An isoleucine on a target helix, flanked by a proline and a tyrosine, marked the center of this site on a bacterial Tdi1 domain-containing immunity protein of the type VI secretion system. All structures and binding outcomes here were computed, and none was measured experimentally.

Target sequence: GYCNGLFKLINPSDYQDVINSCYEKEDDKSFLPFMCTAFGDVFAYVKNPRLNNYVVYLNVRYGTYLILPANLRAIFNKVMVNQSFLKGWFDLENYPVIQEKLGTPDYDECFGYSLLLAMGGSEDIENIKIVKTIPYIDICTQTIGEFEVADKY

Starting 90-residue minibinder: MSFEDLSEEELEKLFKKFSKYGEKHSLQEVSEILLDELLEYLEEGGKFTPEQRKFIKFFAKLFKYLSKNGDKEPNFSFVLEIFYRIFRRR

Structure prediction before any mutation:
């Protein structure tokens, strides 16, 4: 994993089915998840035959998405090494505290919220537990439906 | 009745109707119980039926409403009973 386990590369075939319903279900796009966060958020490469390719960041915690360039170097520079972006989007200041108290999730696990943040749940640690990532994402997407564009970044 | 179309007033009416039953739980405690049951179902190879998906969306709207407007310890025993009938038959 990268950034002390905050990011991990994933097998696209394991994640593709659970994220299909949360972002534009149009037939003329192909959708390739390649990375997730310790909170179950997913980065996916999107091939669009009519427009430029891009990466979408799917934030399962809030039910939002962000469009990023289709370029791994740009994603690394914008997301993985940018402290302001890490703090704002990935809860970087709280992540070490959560790891210390709850432990580090296995490869197939993430930190999930007992009451989803999209439903008004607290970010406090008593609302966080280690869960199996794919079933958790499935519940999040069934609960939230289609994700909305984020108002920031 | 479609649960997706319910107003905040209709949600409050349904919550009051259901809160007559059983013991009090916090919203977070109920959500954790439901989440754990859904996770277990999916980990055992289950798939959500259309009826189950409808109730998941209903619970999401109810929980969002209660998060904005409810007290910390609403009475959810009837909600838990309905959930178990739909998902676990217990």
């Amino acid at each position: 994993g990268y950034c002390n386990g905050l990011f991990k590369l994933i097998n696209p075939s394991d994640y593709q089915d659970v994220i299909n319903s949360c972002y534009e279900k149009e037939d003329d796009k192909s959708f390739l998840p390649f990375m997730c966060t310790a909170f179950g958020d997913v980065f996916a490469y999107v091939k669009n035959p009519r427009l430029n390719n891009y990466v979408v960041y799917l934030n399962v915690r809030y039910g939002t998405y962000l469009i990023l360039p289709a370029n791994l170097r740009a994603i690394f520079n914008k997301v993985m090494v940018n402290q302001s972006f890490l703090k704002g989007w990935f809860d970087l200041e709280n992540y070490p505290v959560i790891q210390e108290k709850l432990g580090t999730p296995d490869y197939d696990e993430c930190f999930g919220y007992s009451l989803l943040l999209a439903m008004g749940g607290s970010e406090d640690i008593e609302n966080i537990k280690i869960v199996k990532t794919i079933p958790y994402i499935d519940i999040c997407t069934q609960t939230i439906g289609e994700f909305e564009v984020a108002d920031k970044y | 009745m479609s649960f997706e179309d319910l107003s905040e007033e209709e949600l409050e009416k349904l919550f009051k109707k259901f809160s007559k039953y059983g013991e009090k739980h916090s919203l977070q405690e109920v959500s954790e119980i439901l989440l754990d049951e859904l996770l277990e179902y999916l980990e055992e190879g289950g798939k959500f039926t259309p009826e189950q998906r409808k109730f998941i969306k209903f619970f999401a709207k109810l929980f969002k409403y209660l998060s904005k407007n409810g007290d910390k310890e609403p009475n959810f025993s009837f909600v838990l009973e309905i959930f178990y009938r739909i998902f676990r038959r217990r």

The binder's second helix laid L35, L38, L39 and L42 against that isoleucine, target I139. Its third helix faced target M119, Q142 and T143. Each round changed the parent sequence, meaning the best binder so far.

Round 1 made E32V, L35P and L42V. Binder E32 had paired with target K129, while both leucines touched I139. Predicted affinity decreased sharply. No reliable complex emerged, plausibly because proline disrupted the helix and the valines gave up charge and reach.

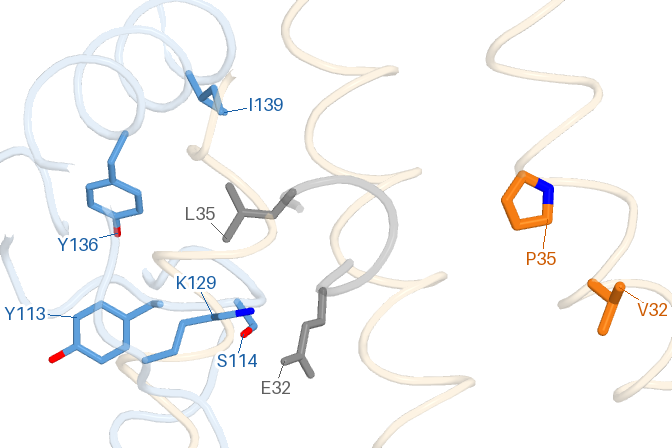
L35P and E32V laid onto the earlier pose near target S114, K129 and I139, with old side chains gray, new ones orange and target residues blue. Only one of the repeated predictions is pictured each time, with dashes for its possible hydrogen bonds; the description keeps to bonds found in a majority of the models.

Round 2 tried L27W, L35Y and S67I. The old residues had contacted target L115, S114 with I139, and the M119 backbone, respectively. The set was expected to reduce affinity greatly. Its pose was uncertain, and the bulkier side chains may have crowded the interface.

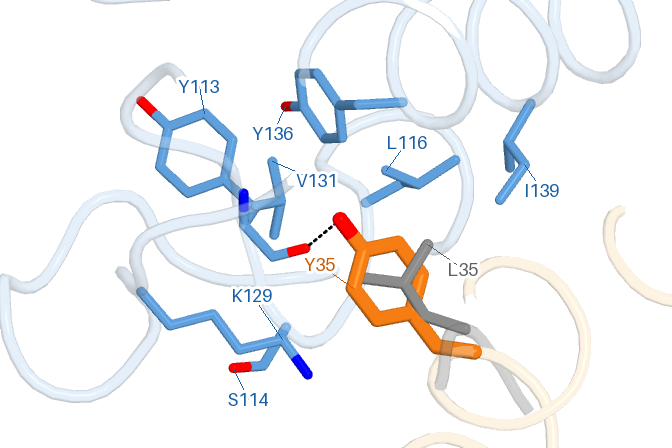
L35Y near target S114, Y136 and I139.

Round 3 introduced S31G and I56L. Binder S31 had hydrogen-bonded to the target S114 backbone, and I56 lay against Q142 and T143. Predicted affinity increased, making this the parent sequence. G31 only grazed the target and L56 kept T143. Binder L35 gained target Y136, and Q28 touched L115 and switched its hydrogen bond to N127, although E32 lost its salt bridge. Removing the serine side chain perhaps let the helix reseat, but neither change was tested alone.

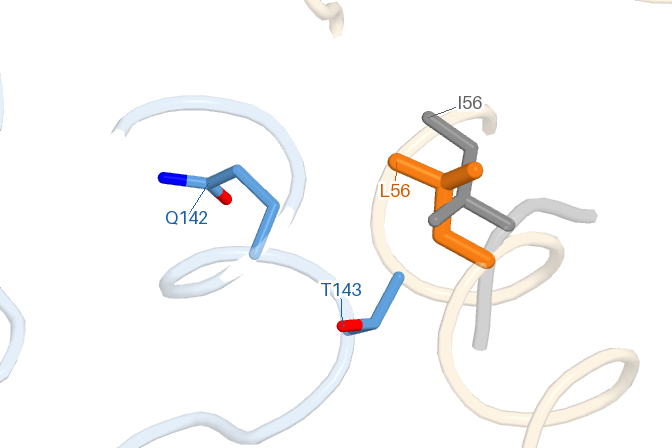
I56L beside target Q142 and T143.

Round 4 paired L35Y with K57E. Binder L35 had rested against target S114, Y136 and I139, while K57 skimmed Q142, T143 and G145. The pair was predicted to diminish binding severely. No dependable pose formed, and either the ring's bulk or the charge reversal could have been responsible.

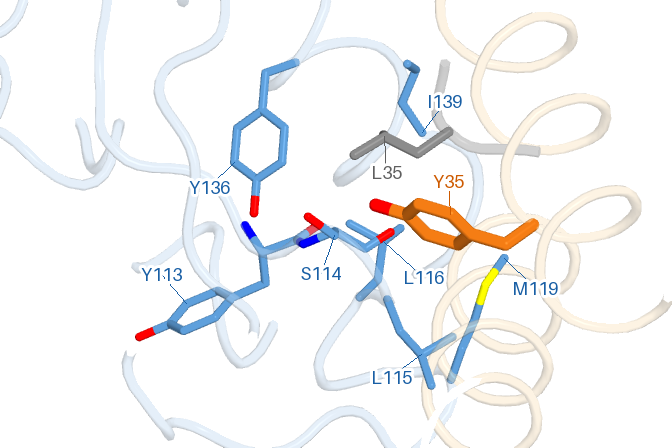
L35Y laid onto the earlier pose near target S114, Y136 and I139.

Round 5 made L56F, A60L and K64L. Binder L56 had touched target T143, and the other two lay at the fringe near A118 and M119. Predicted affinity decreased. F56 added Q142 and L60 met A118, M119 and T143, but binder F48 lost I139. Extra bulk on the third helix may have displaced more central packing.

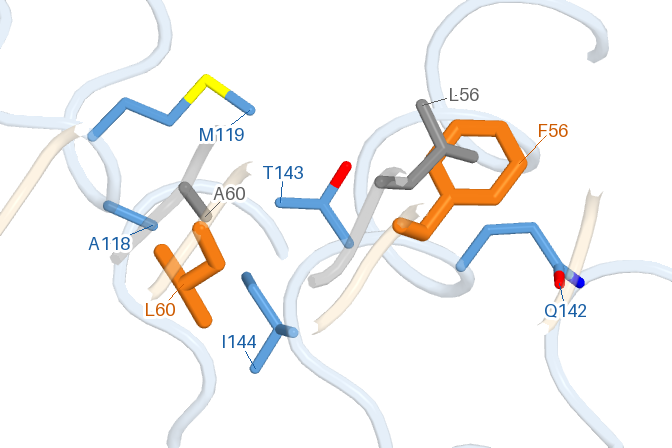
A60L and L56F near target A118, M119, Q142 and T143.

Round 6 tried E43A and R53K. Binder E43 had leaned on target K132 and P135, and R53 hydrogen-bonded to Q142. Predicted affinity was essentially unchanged, and the parent sequence stayed. A43 lost contact and K53 touched Q142 without the bond, while binder K57 bonded to that residue's backbone, possibly compensating.

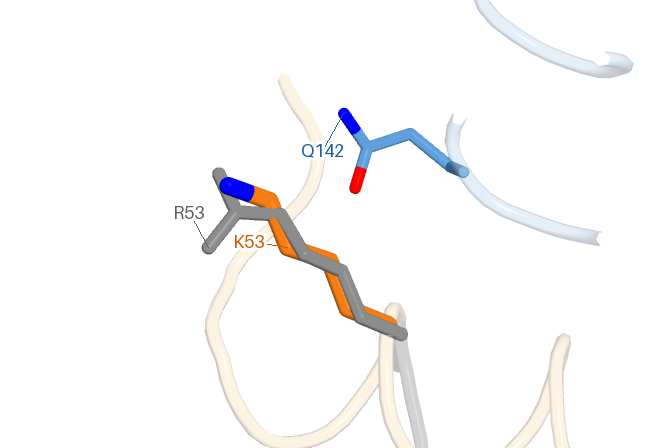
R53K beside target Q142.

Round 7 introduced E43L, F59L and N69K. Binder E43 had contacted target K132 and P135, F59 brushed M119, and N69 had no lasting partner. These changes were expected to enhance affinity, and all entered the parent sequence. L43 kept both neighbors, while L59 stayed marginal and K69 made no stable contact. Binder K57 bonded to the Q142 backbone, though Q28 lost L115 and L56 lost T143. Leucine probably suited the proline ring and lysine's hydrocarbon stem, but its share of the gain was not isolated.

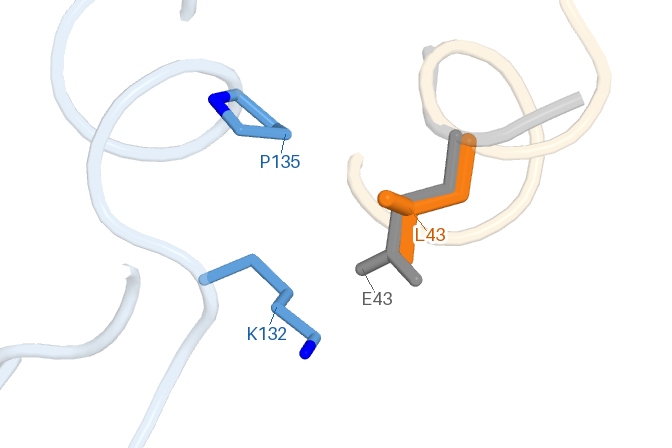
E43L beside target K132 and P135.

Round 8 made L35F and L43F. Binder L35 had met target S114, Y136 and I139, and L43 covered K132 and P135. A steep decrease in predicted affinity followed. The complex could not be placed reliably, suggesting that hydrophobicity could not make up for a poor fit of one or both rings.

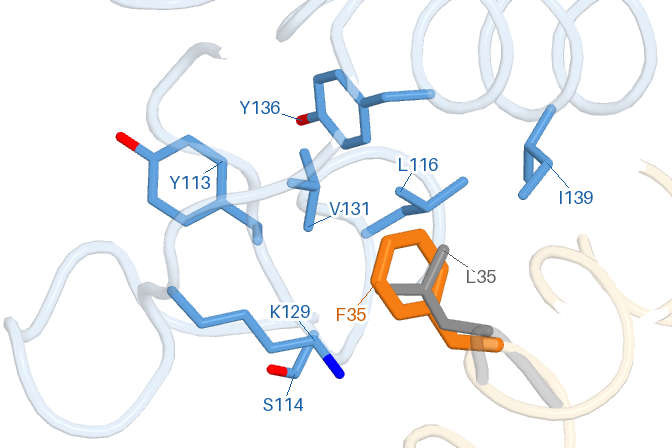
L35F near target S114, Y136 and I139.

Round 9 paired L35Q, at the same central leucine, with S67T, where serine had only grazed target G120. This was predicted to diminish binding strongly. T67 remained peripheral, while Q35 hydrogen-bonded to the backbones of target Y113, S114 and L116 but left Y136 and I139. Binder L39, F48 and K57 also lost contacts. The new bonds apparently did not repay the lost nonpolar packing.

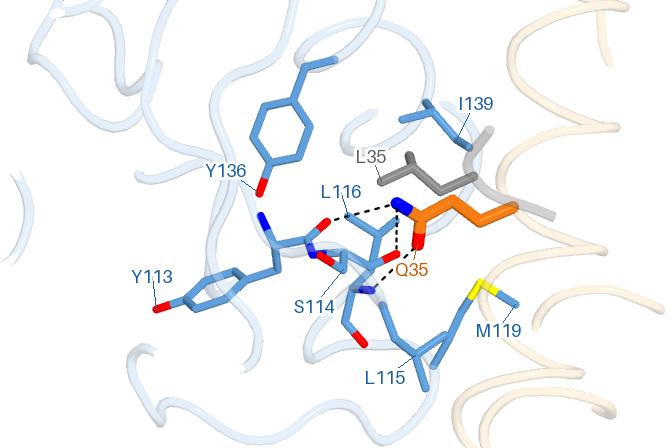
L35Q near target Y113, S114 and L116.

Round 10 tried L27W, D36N and L42M. Binder L27 had skimmed target L115, D36 formed a salt bridge with K129, and L42 touched P135, D138 and I139. Predicted affinity decreased greatly. The pose was unresolved; removing the charge opposite K129 was one possible cause, alongside the two altered hydrophobic shapes.

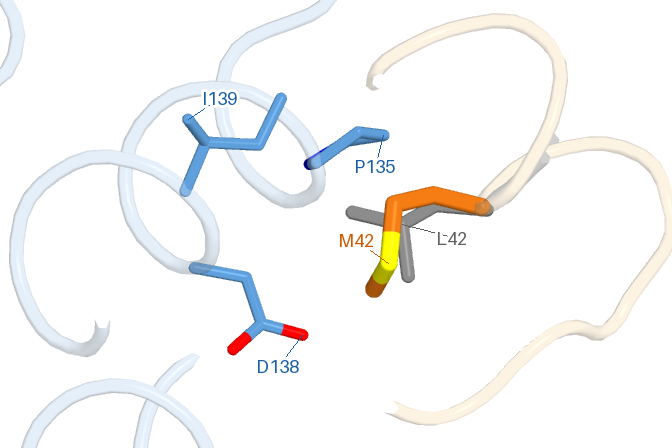
L42M near target P135, D138 and I139.

Round 11 introduced L38I, L43F and L59R. The leucines had touched target I139, K132 with P135, and, faintly, M119. The combination was expected to reduce affinity markedly. No trustworthy pose remained. Arginine may have brought charge into nonpolar surroundings, though L43F had also been part of round 8's loss.

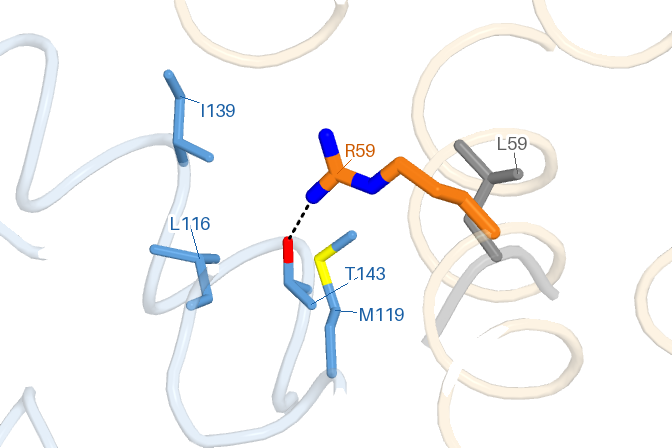
L59R near target L116, M119, I139 and T143.

Round 12 made L56S and F63I. Binder L56 had lightly brushed target Q142 and T143, while F63 spanned L115 and M119. Predicted affinity decreased substantially. S56 stayed marginal, I63 held only M119, and binder K57 lost its backbone bond. Isoleucine seemed too short to bridge the loop, even with binder L27 and A60 gaining contacts there.

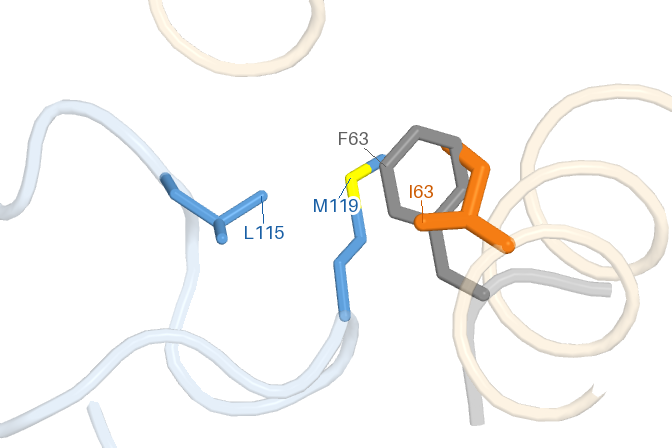
F63I beside target L115 and M119.

Round 13 paired L39Y with L43V. Binder L39 had nestled among target V131, P135, Y136 and I139, with L43 against K132 and P135. Binding was predicted to diminish sharply. Y39 lost Y136, V43 lost K132, and binder L35 traded all its partners for L115. The tyrosine may have levered the helix out of place.

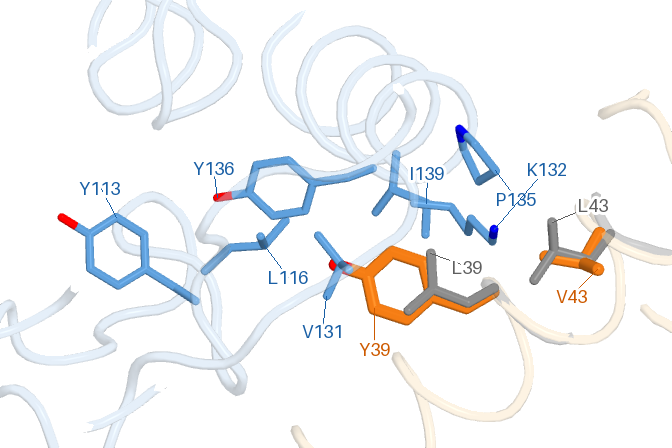
L39Y and L43V near target V131, K132, P135, Y136 and I139.

Round 14 tried L42W, F63Y and K64I. Binder L42 had contacted target P135, D138 and I139, F63 covered L115 and M119, and K64 skirted A118 and M119. The result was a large decrease in predicted affinity. Y63 kept its partners and I64 stayed peripheral. W42 reached I134 and hydrogen-bonded to D138 but abandoned I139, and binder K57 lost its bond. Tryptophan was perhaps too large for the leucine's place.

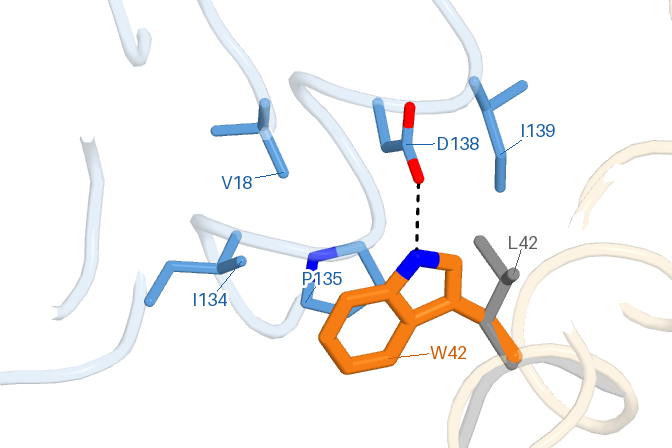
L42W near target I134, P135, D138 and I139.

Round 15 introduced L35Y, F63L and S67P. The old residues had touched target S114, Y136 and I139; L115 and M119; and, slightly, G120. The set was expected to reduce affinity severely. Y35 spread to K129 and V131, while binder L39 lost V131, Y136 and I139, as though the ring had displaced it. L63 gave up L115, and P67 lost contact and may have distorted its helix.

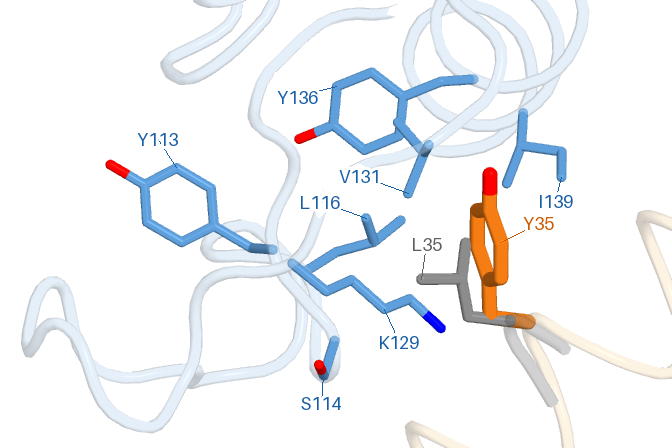
L35Y near target K129, V131, Y136 and I139.

Round 16 made L39M, L59K and A60F. Binder L39 had contacted target V131, P135, Y136 and I139, while L59 and A60 lay loosely near M119. Predicted affinity decreased steeply. M39 exchanged V131 for K132, K59 lost contact, F60 pressed against M119 and T143, and binder K57 lost its bond. Bulk at 60 may have interfered, as in round 5, but the contacts offered no clear explanation.

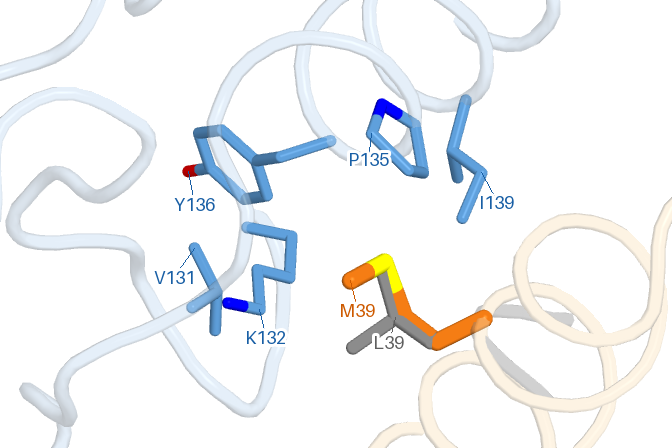
L39M near target V131, K132, P135, Y136 and I139.

The best design came from round 7 and carried S31G, E43L, I56L, F59L and N69K. Together these were predicted to boost binding greatly over the start, with a confidently modelled interface.

Final sequence: MSFEDLSEEELEKLFKKFSKYGEKHSLQEVGEILLDELLEYLLEGGKFTPEQRKFLKFLAKLFKYLSKKGDKEPNFSFVLEIFYRIFRRR

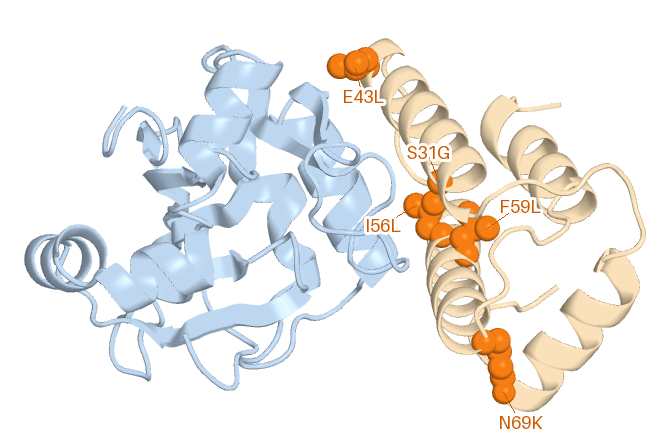
The final complex, with the target pale blue, the binder pale orange and side chains that differ from the start as orange spheres.

The predictions favored a row of binder leucines at 35, 38, 39 and 42 around target I139, with L43 covering K132 and P135. They also favored the binder's F48 beside I139 and Q142, and an aromatic ring at 63 spanning L115 and M119. Polar contacts framed this core: binder D36 paired with target K129, Q28 bonded to N127, and R53 and K57 met Q142. Small residues seemed to suit binder positions 31 and 60.

The predictions disfavored aromatic rings in the leucine row, glutamine at 35, positive charge at 59 and proline in the contacting helices. Since changes always came in groups, each preference remained an inference. Overall, close nonpolar fit around target I139 appeared to matter more than added bulk or extra hydrogen bonds.